User: What is the target, and where does the binder sit on it?

Model: It is a bacterial DUF3168 domain-containing protein, possibly just one domain of it. The site runs along a helix, through a loop and into a strand.

User: Here is the target: MPTTIIARLSAWLQQEAGGLGLREVRMDGREPAAHPAVVLRLVGSTGNAPLVEQELELRVLAAGARPAELLARLSELTAGIRARISYFCLQQPELRSIRWLETQYPRPAELAGGPVLAASVSRLAMTAIAASAGEVSA

And here is the starting 64-residue minibinder: MDYRNLPEFKDSFRDFSAGFKRLAAQGKDPFERVLELARARFPREAYEVFAREFKRFYERYKRQ

Here is the predicted structure of the unmutated complex.
């Protein structure tokens, strides 16, 4: 149950990946092998049926030679992803809210012998009502 | 206080307008759905401005 919203969002972003220029969309776990990439992580889940609240971390990762160009690229990618998430929410009547809590840009890391890896890290809060028709009960 | 100049307001308005157009092209009318999501996203004062501005967008869209 707690991963249902993040799993659907991940699947949606995978469908949108080509239009966004993303090479990989992952739900938590190992770091992406290809860039640019998105990693979704469930930070927490609260609430009781029928109201579920999930807090998500969305990391956008890009690699390149020049930090300033990477920041511009990350900003562009993050804005595009935000637009796709808004569209996703319009299509999901069970979603009551989505809020972008913050976006931060951690200091870029130099990879050994290679490019700079930069990230934007966003926290999102999503609230949904579980549909009883979609759950089998006695 | 002009909430329309806040980045969060501008980004949300642009994103919901784009999503609205995409669904409207499929024959759907997500006007009330946009307002529902905006109400949950913004404090009351900012929401009221958002709703007024989005209604103006909606009316312009319908005339096209």
């Amino acid at each position: 149950m707690p991963t249902t919203i993040i799993a659907r969002l991940s699947a949606w972003l995978q469908q949108e990946a080509g239009g966004l220029g993303l090479r990989e969309v992952r739900m938590d776990g190992r770091e992406p092998a290809a860039h640019p990439a998105v990693v979704l992580r469930l930070v927490g889940s609260t609430g009781n049926a029928p109201l579920v609240e999930q807090e998500l971390e969305l990391r956008v990762l890009a690699a390149g030679a020049r930090p300033a160009e990477l920041l511009a690229r990350l900003s562009e990618l993050t804005a595009g992803i935000r637009a796709r998430i808004s569209y996703f929410c319009l299509q999901q009547p069970e979603l009551r809210s989505i809020r972008w809590l913050e976006t931060q840009y951690p200091r870029p890391a130099e990879l050994a012998g290679g490019p700079v890896l930069a990230a934007s890290v966003s926290r999102l809060a999503m609230t949904a009502i579980a549909a009883s028709a979609g759950e089998v009960s006695a | 206080m002009d909430y329309r100049n806040l980045p969060e307001f501008k980004d949300s308005f642009r994103d919901f307008s784009a999503g609205f157009k995409r669904l409207a092209a499929q024959g759907k009318d997500p006007f009330e759905r946009v307002l529902e999501l905006a109400r949950a996203r913004f404090p009351r004062e900012a929401y009221e401005v958002f709703a007024r501005e989005f209604k103006r967008f909606y009316e312009r869209y319908k005339r096209q």

How do they meet?

Model: The binder's first two helices face the target's helical stretch A79 to Q91, loop residues Q92, P93 and L95, and strand R96 to W100. All structures and binding effects here are model predictions, with nothing measured.

User: What does D15→A do in the binder's first helix?

Model: It makes a far poorer predicted binder. D15 forms a salt bridge with target R82 and rests against A83. Alanine cannot pair with that charge, which may explain why no reliable pose emerges.

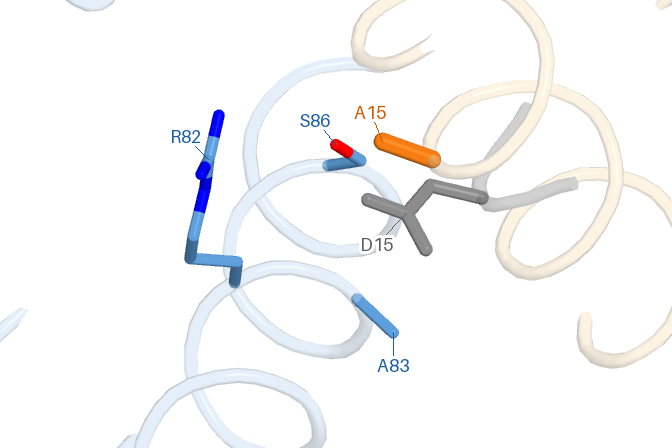
D15→A beside target R82, A83 and S86, with the old side chain gray, the new one orange and target residues blue. Each close-up shows one of several predicted models, with close polar atoms joined by dashes; only those that persist from model to model count as bonds in the text.

User: What about D15→E, F20→V, L37→A and A40→K together?

Model: The calculation strongly disfavors this mutant and cannot place it with confidence. It lengthens the acid facing target R82, shrinks the side chains near L90 and C89, and puts a long, charged one by S97. No single mutation can be blamed.

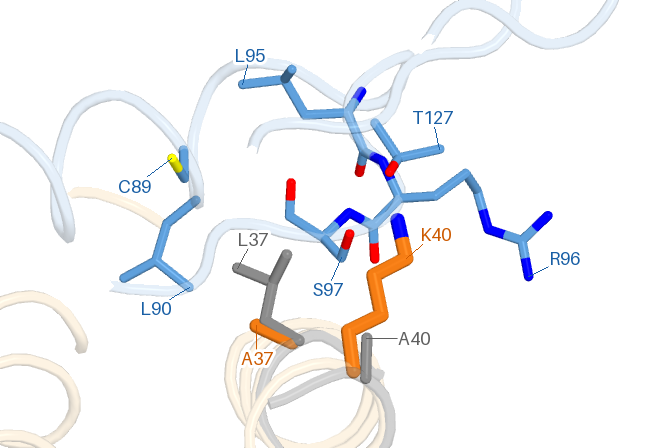
L37→A and A40→K overlaid on the earlier pose, near target C89, L90 and S97.

User: And F16→M, F20→Y, R22→V and E36→G?

Model: Predicted binding is much poorer, with no dependable pose. Binder F16 lies against target S86 and L90, and R22 pairs with target E16 while touching Y87; F20 and E36 only graze the target. Losing the ring or the salt bridge could matter, as could a helix-weakening glycine.

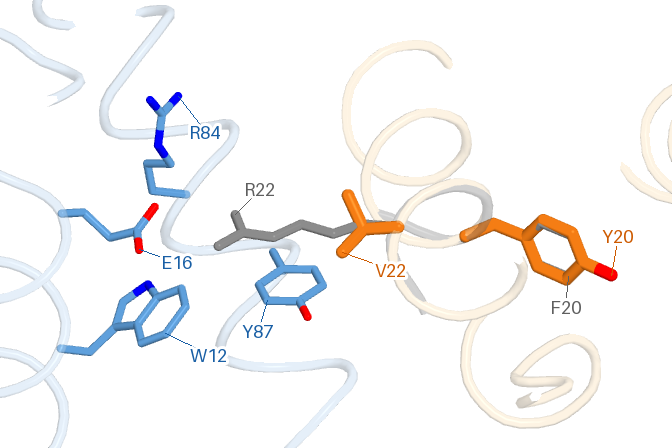
R22→V and F20→Y overlaid on the earlier pose, near target E16, R84 and Y87.

User: How does R33→P fare in the second helix?

Model: It is heavily disfavored by the calculation. R33 hydrogen-bonds to the target backbone at C89, Q92 and L95, where the helix gives way to the loop. Proline cannot donate those bonds and tends to kink helices; either could explain the uncertain placement.

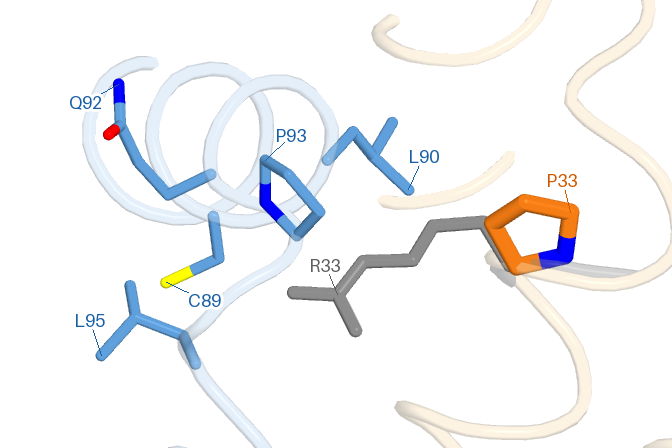
R33→P overlaid on the earlier pose, near target C89, Q92 and L95.

User: What happens with F16→Y?

Model: This is a better predicted binder and becomes the best design so far. Tyrosine keeps phenylalanine's packing against target S86 and L90. Its hydroxyl may suit that partly polar surface, but the contacts do not explain the gain.

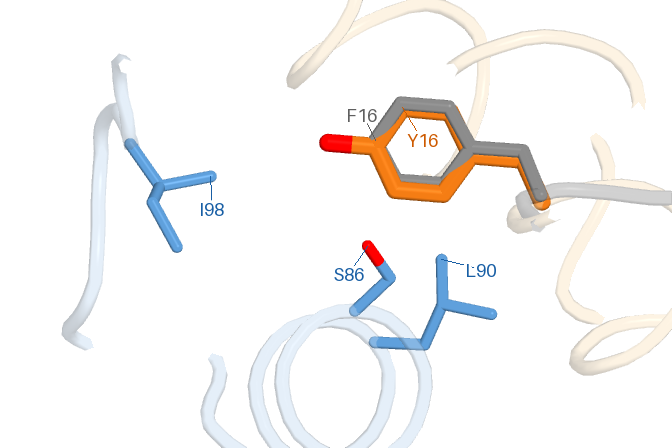
F16→Y beside target S86, L90 and I98.

User: Keeping Y16, what about L37→F?

Model: The calculation disfavors it sharply. Leucine fits against target C89 and L90, whereas phenylalanine leaves the pose unresolved. The larger, stiffer side chain may lack room among its present neighbors.

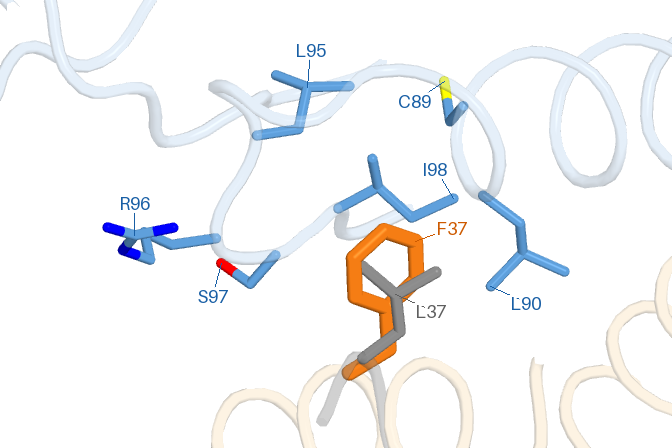
L37→F beside target C89, L90, L95 and R96 to I98.

User: And R41→Q, in the same helix?

Model: It is favored, and joins Y16 in the best design so far. Arginine lies against target R99, while glutamine only brushes I98 and R99. Removing a positive charge from an arginine-rich site plausibly helps. Other contacts shift too: binder D15 adds packing on target R82, while R22 loses its salt bridge to target E16.

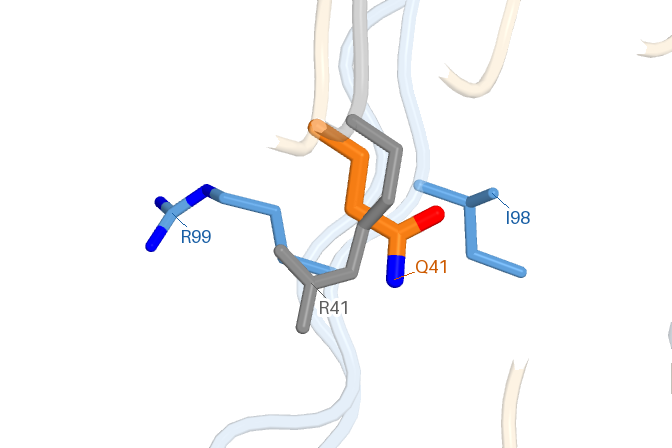
R41→Q beside target I98 and R99.

User: What do R14→V, D15→I, F20→W and L23→V do to that design?

Model: They give a much poorer predicted binder with no trustworthy pose. Although R14's positive charge near target R82 goes, so does D15's salt bridge. Position 20 grows beside L90, and position 23 shortens against Y87, L90 and Q91. These effects cannot be separated.

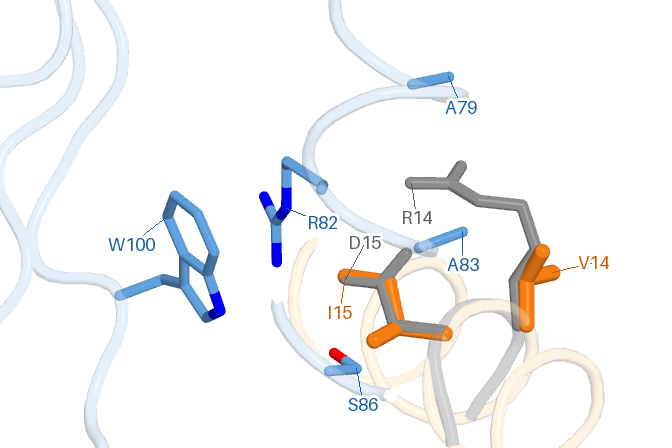
D15→I and R14→V overlaid on the earlier pose, near target R82 and A83.

User: What about D15→A alone, now with Y16 and Q41?

Model: Again it is strongly disfavored. Alanine still touches target R82, but the salt bridge disappears, as does another from binder D11. This arrangement seems to depend on acids pairing with R82.

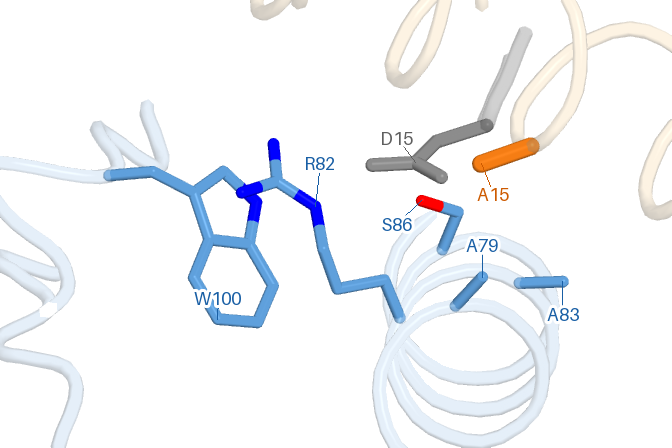
D15→A among target A79, R82, A83 and S86.

User: How does L23→F compare?

Model: It is a far poorer predicted binder. Both side chains touch target Y87, L90 and Q91, while nearby contacts reshuffle, with binder L37 trading L95 for C89. The ring may fit less comfortably, though the contacts offer no clear cause.

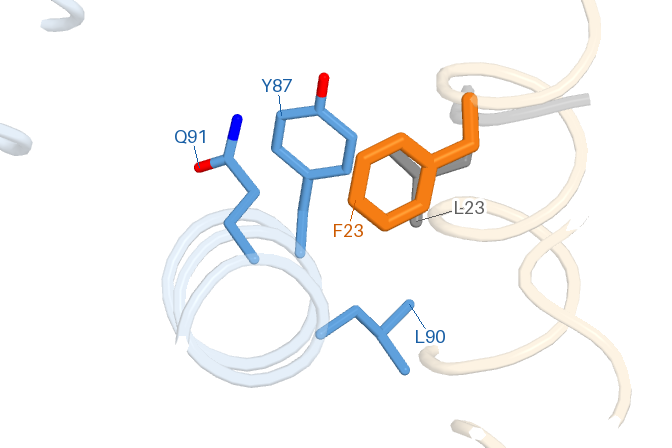
L23→F beside target Y87, L90 and Q91.

User: And A25→R?

Model: The calculation is essentially indifferent, so the mutation is not kept. Neither side chain makes lasting contact with the target from this first-helix position.

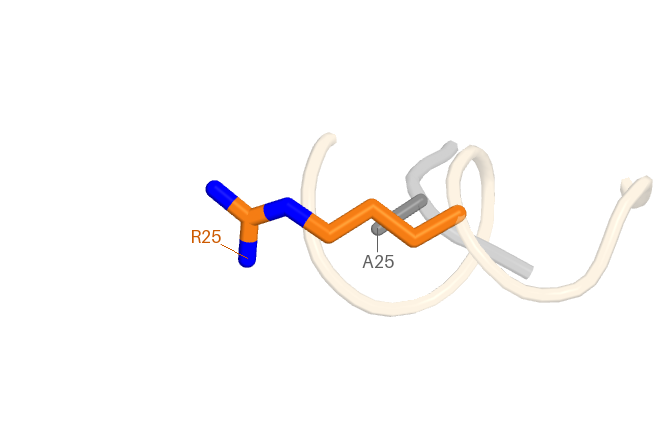
A25→R, with no target residue close enough to draw.

User: What does R4→L do in the binder's opening loop?

Model: Predicted binding stays about level, and R4 remains. Neither residue engages the target steadily, and binder D15 losing its touch on A83 has little apparent cost.

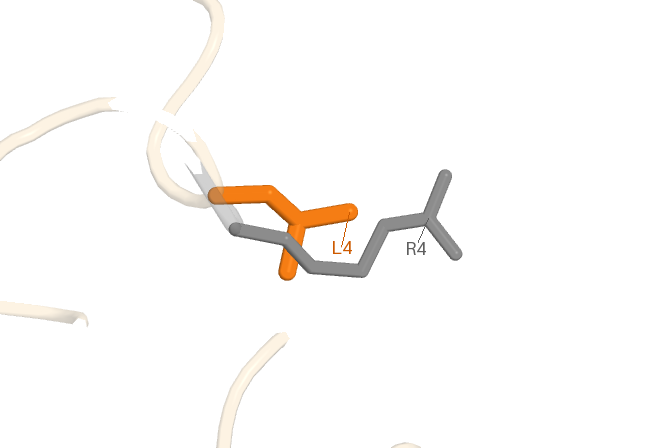
R4→L, with no target residue near enough to show.

User: What about Q26→M in the first helix?

Model: This mutant is disfavored by a wide margin. Glutamine hydrogen-bonds to target Y87, whereas methionine merely leans on it. That suggests a polar partner matters here in this pose.

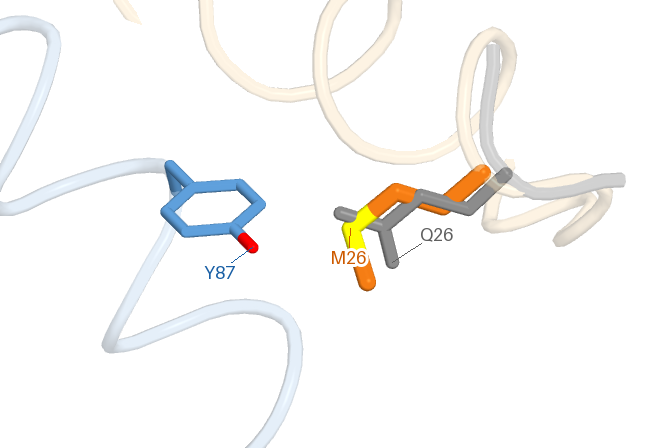
Q26→M beside target Y87.

User: And S12→T, D15→E, Y16→N and L23→G together?

Model: The result is a much poorer predicted binder that finds no convincing pose. Both mutations near target R82 are conservative, but the others strip away Y16's ring on L90 and L23's packing on Y87, L90 and Q91. Lost hydrophobic cover is a plausible, unisolated cause.

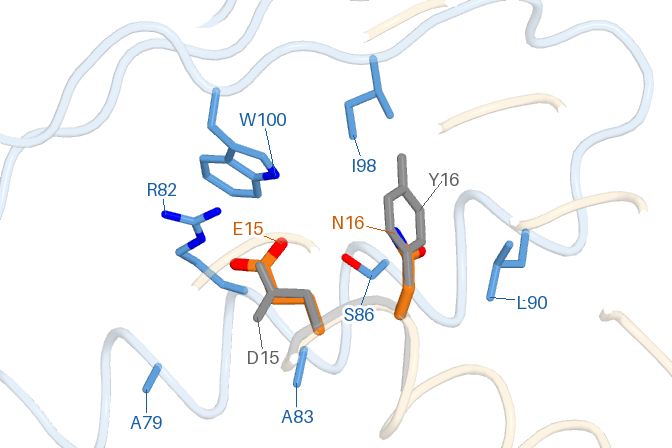
D15→E and Y16→N overlaid on the earlier pose, near target R82, S86 and L90.

User: How does R14→N fare?

Model: It is disfavored. R14 sits near the like charge of target R82, while asparagine makes no stable contact, and binder D15 loses its packing on A83. Relieving repulsion should help, so the cost may lie in asparagine's weaker taste for helices.

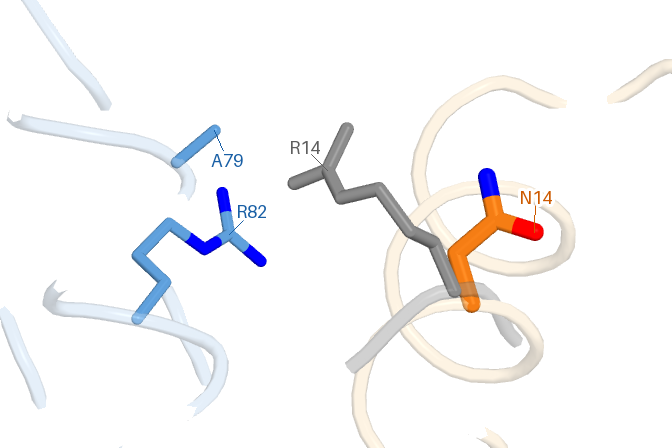
R14→N near target A79 and R82.

User: What about S12→L, D15→A, L37→F and A40→G together?

Model: The calculation favors this mutant, making it the best design so far. The pose shifts. Binder L12 packs against target R82, which serine only skimmed, and A15 rests on A83, with the salt bridges from D15 and D11 gone. F37 extends leucine's contacts with L90 and L95 to C89, R96, S97 and I98. G40 trades alanine's packing on S97 for a backbone-to-backbone hydrogen bond with W100.

D15→A and L37→F are each strongly disfavored alone in earlier designs, so context evidently matters. Glycine may let the helix approach the strand and accommodate the ring, but no mutation can take sole credit.

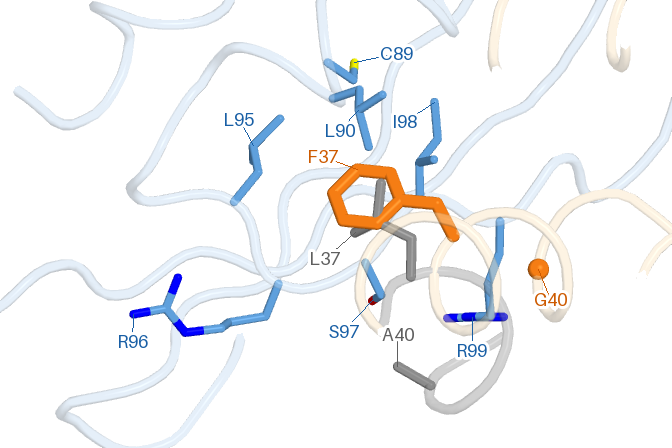
L37→F and A40→G beside target C89, L90 and L95 to R99.

User: Which design is best overall?

Model: That one, carrying S12→L, D15→A, F16→Y, L37→F, A40→G and R41→Q. It is a far better predicted binder than the start, with a confidently modelled interface.

Its sequence is: MDYRNLPEFKDLFRAYSAGFKRLAAQGKDPFERVLEFARGQFPREAYEVFAREFKRFYERYKRQ

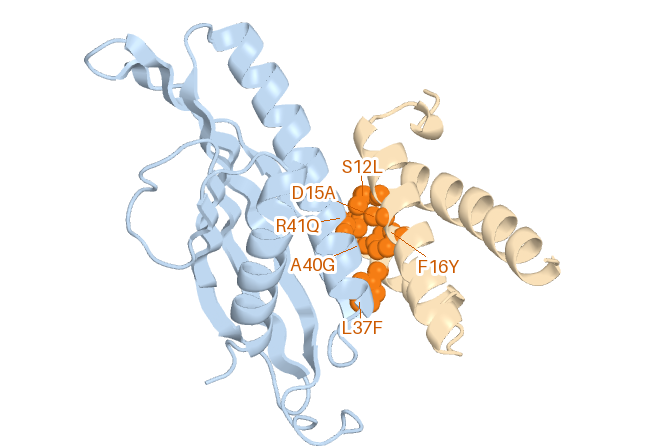
The final complex, with the target pale blue, the binder pale orange and side chains that differ from the start as orange spheres.

User: So what does this target want from a binder?

Model: The predictions favor hydrophobic cover around target L90, supplied by binder Y16, L23, V34 and F37, with the F37 ring reaching the strand. Around that core they favor hydrogen bonds: R33 to the target backbone at the helix's end and loop, G19 to Q91, G40 to W100, and a neutral Q41 to R82 and S86.

Target R82 takes either an acid at binder position 15 or, in the shifted pose, leucine at 12 with alanine at 15. The calculation argues against proline at 33, phenylalanine at 23, asparagine at 14 and, in the earlier pose, methionine at 26. It also warns against introducing A15 or F37 alone, since they are favored only in combination with L12 and G40.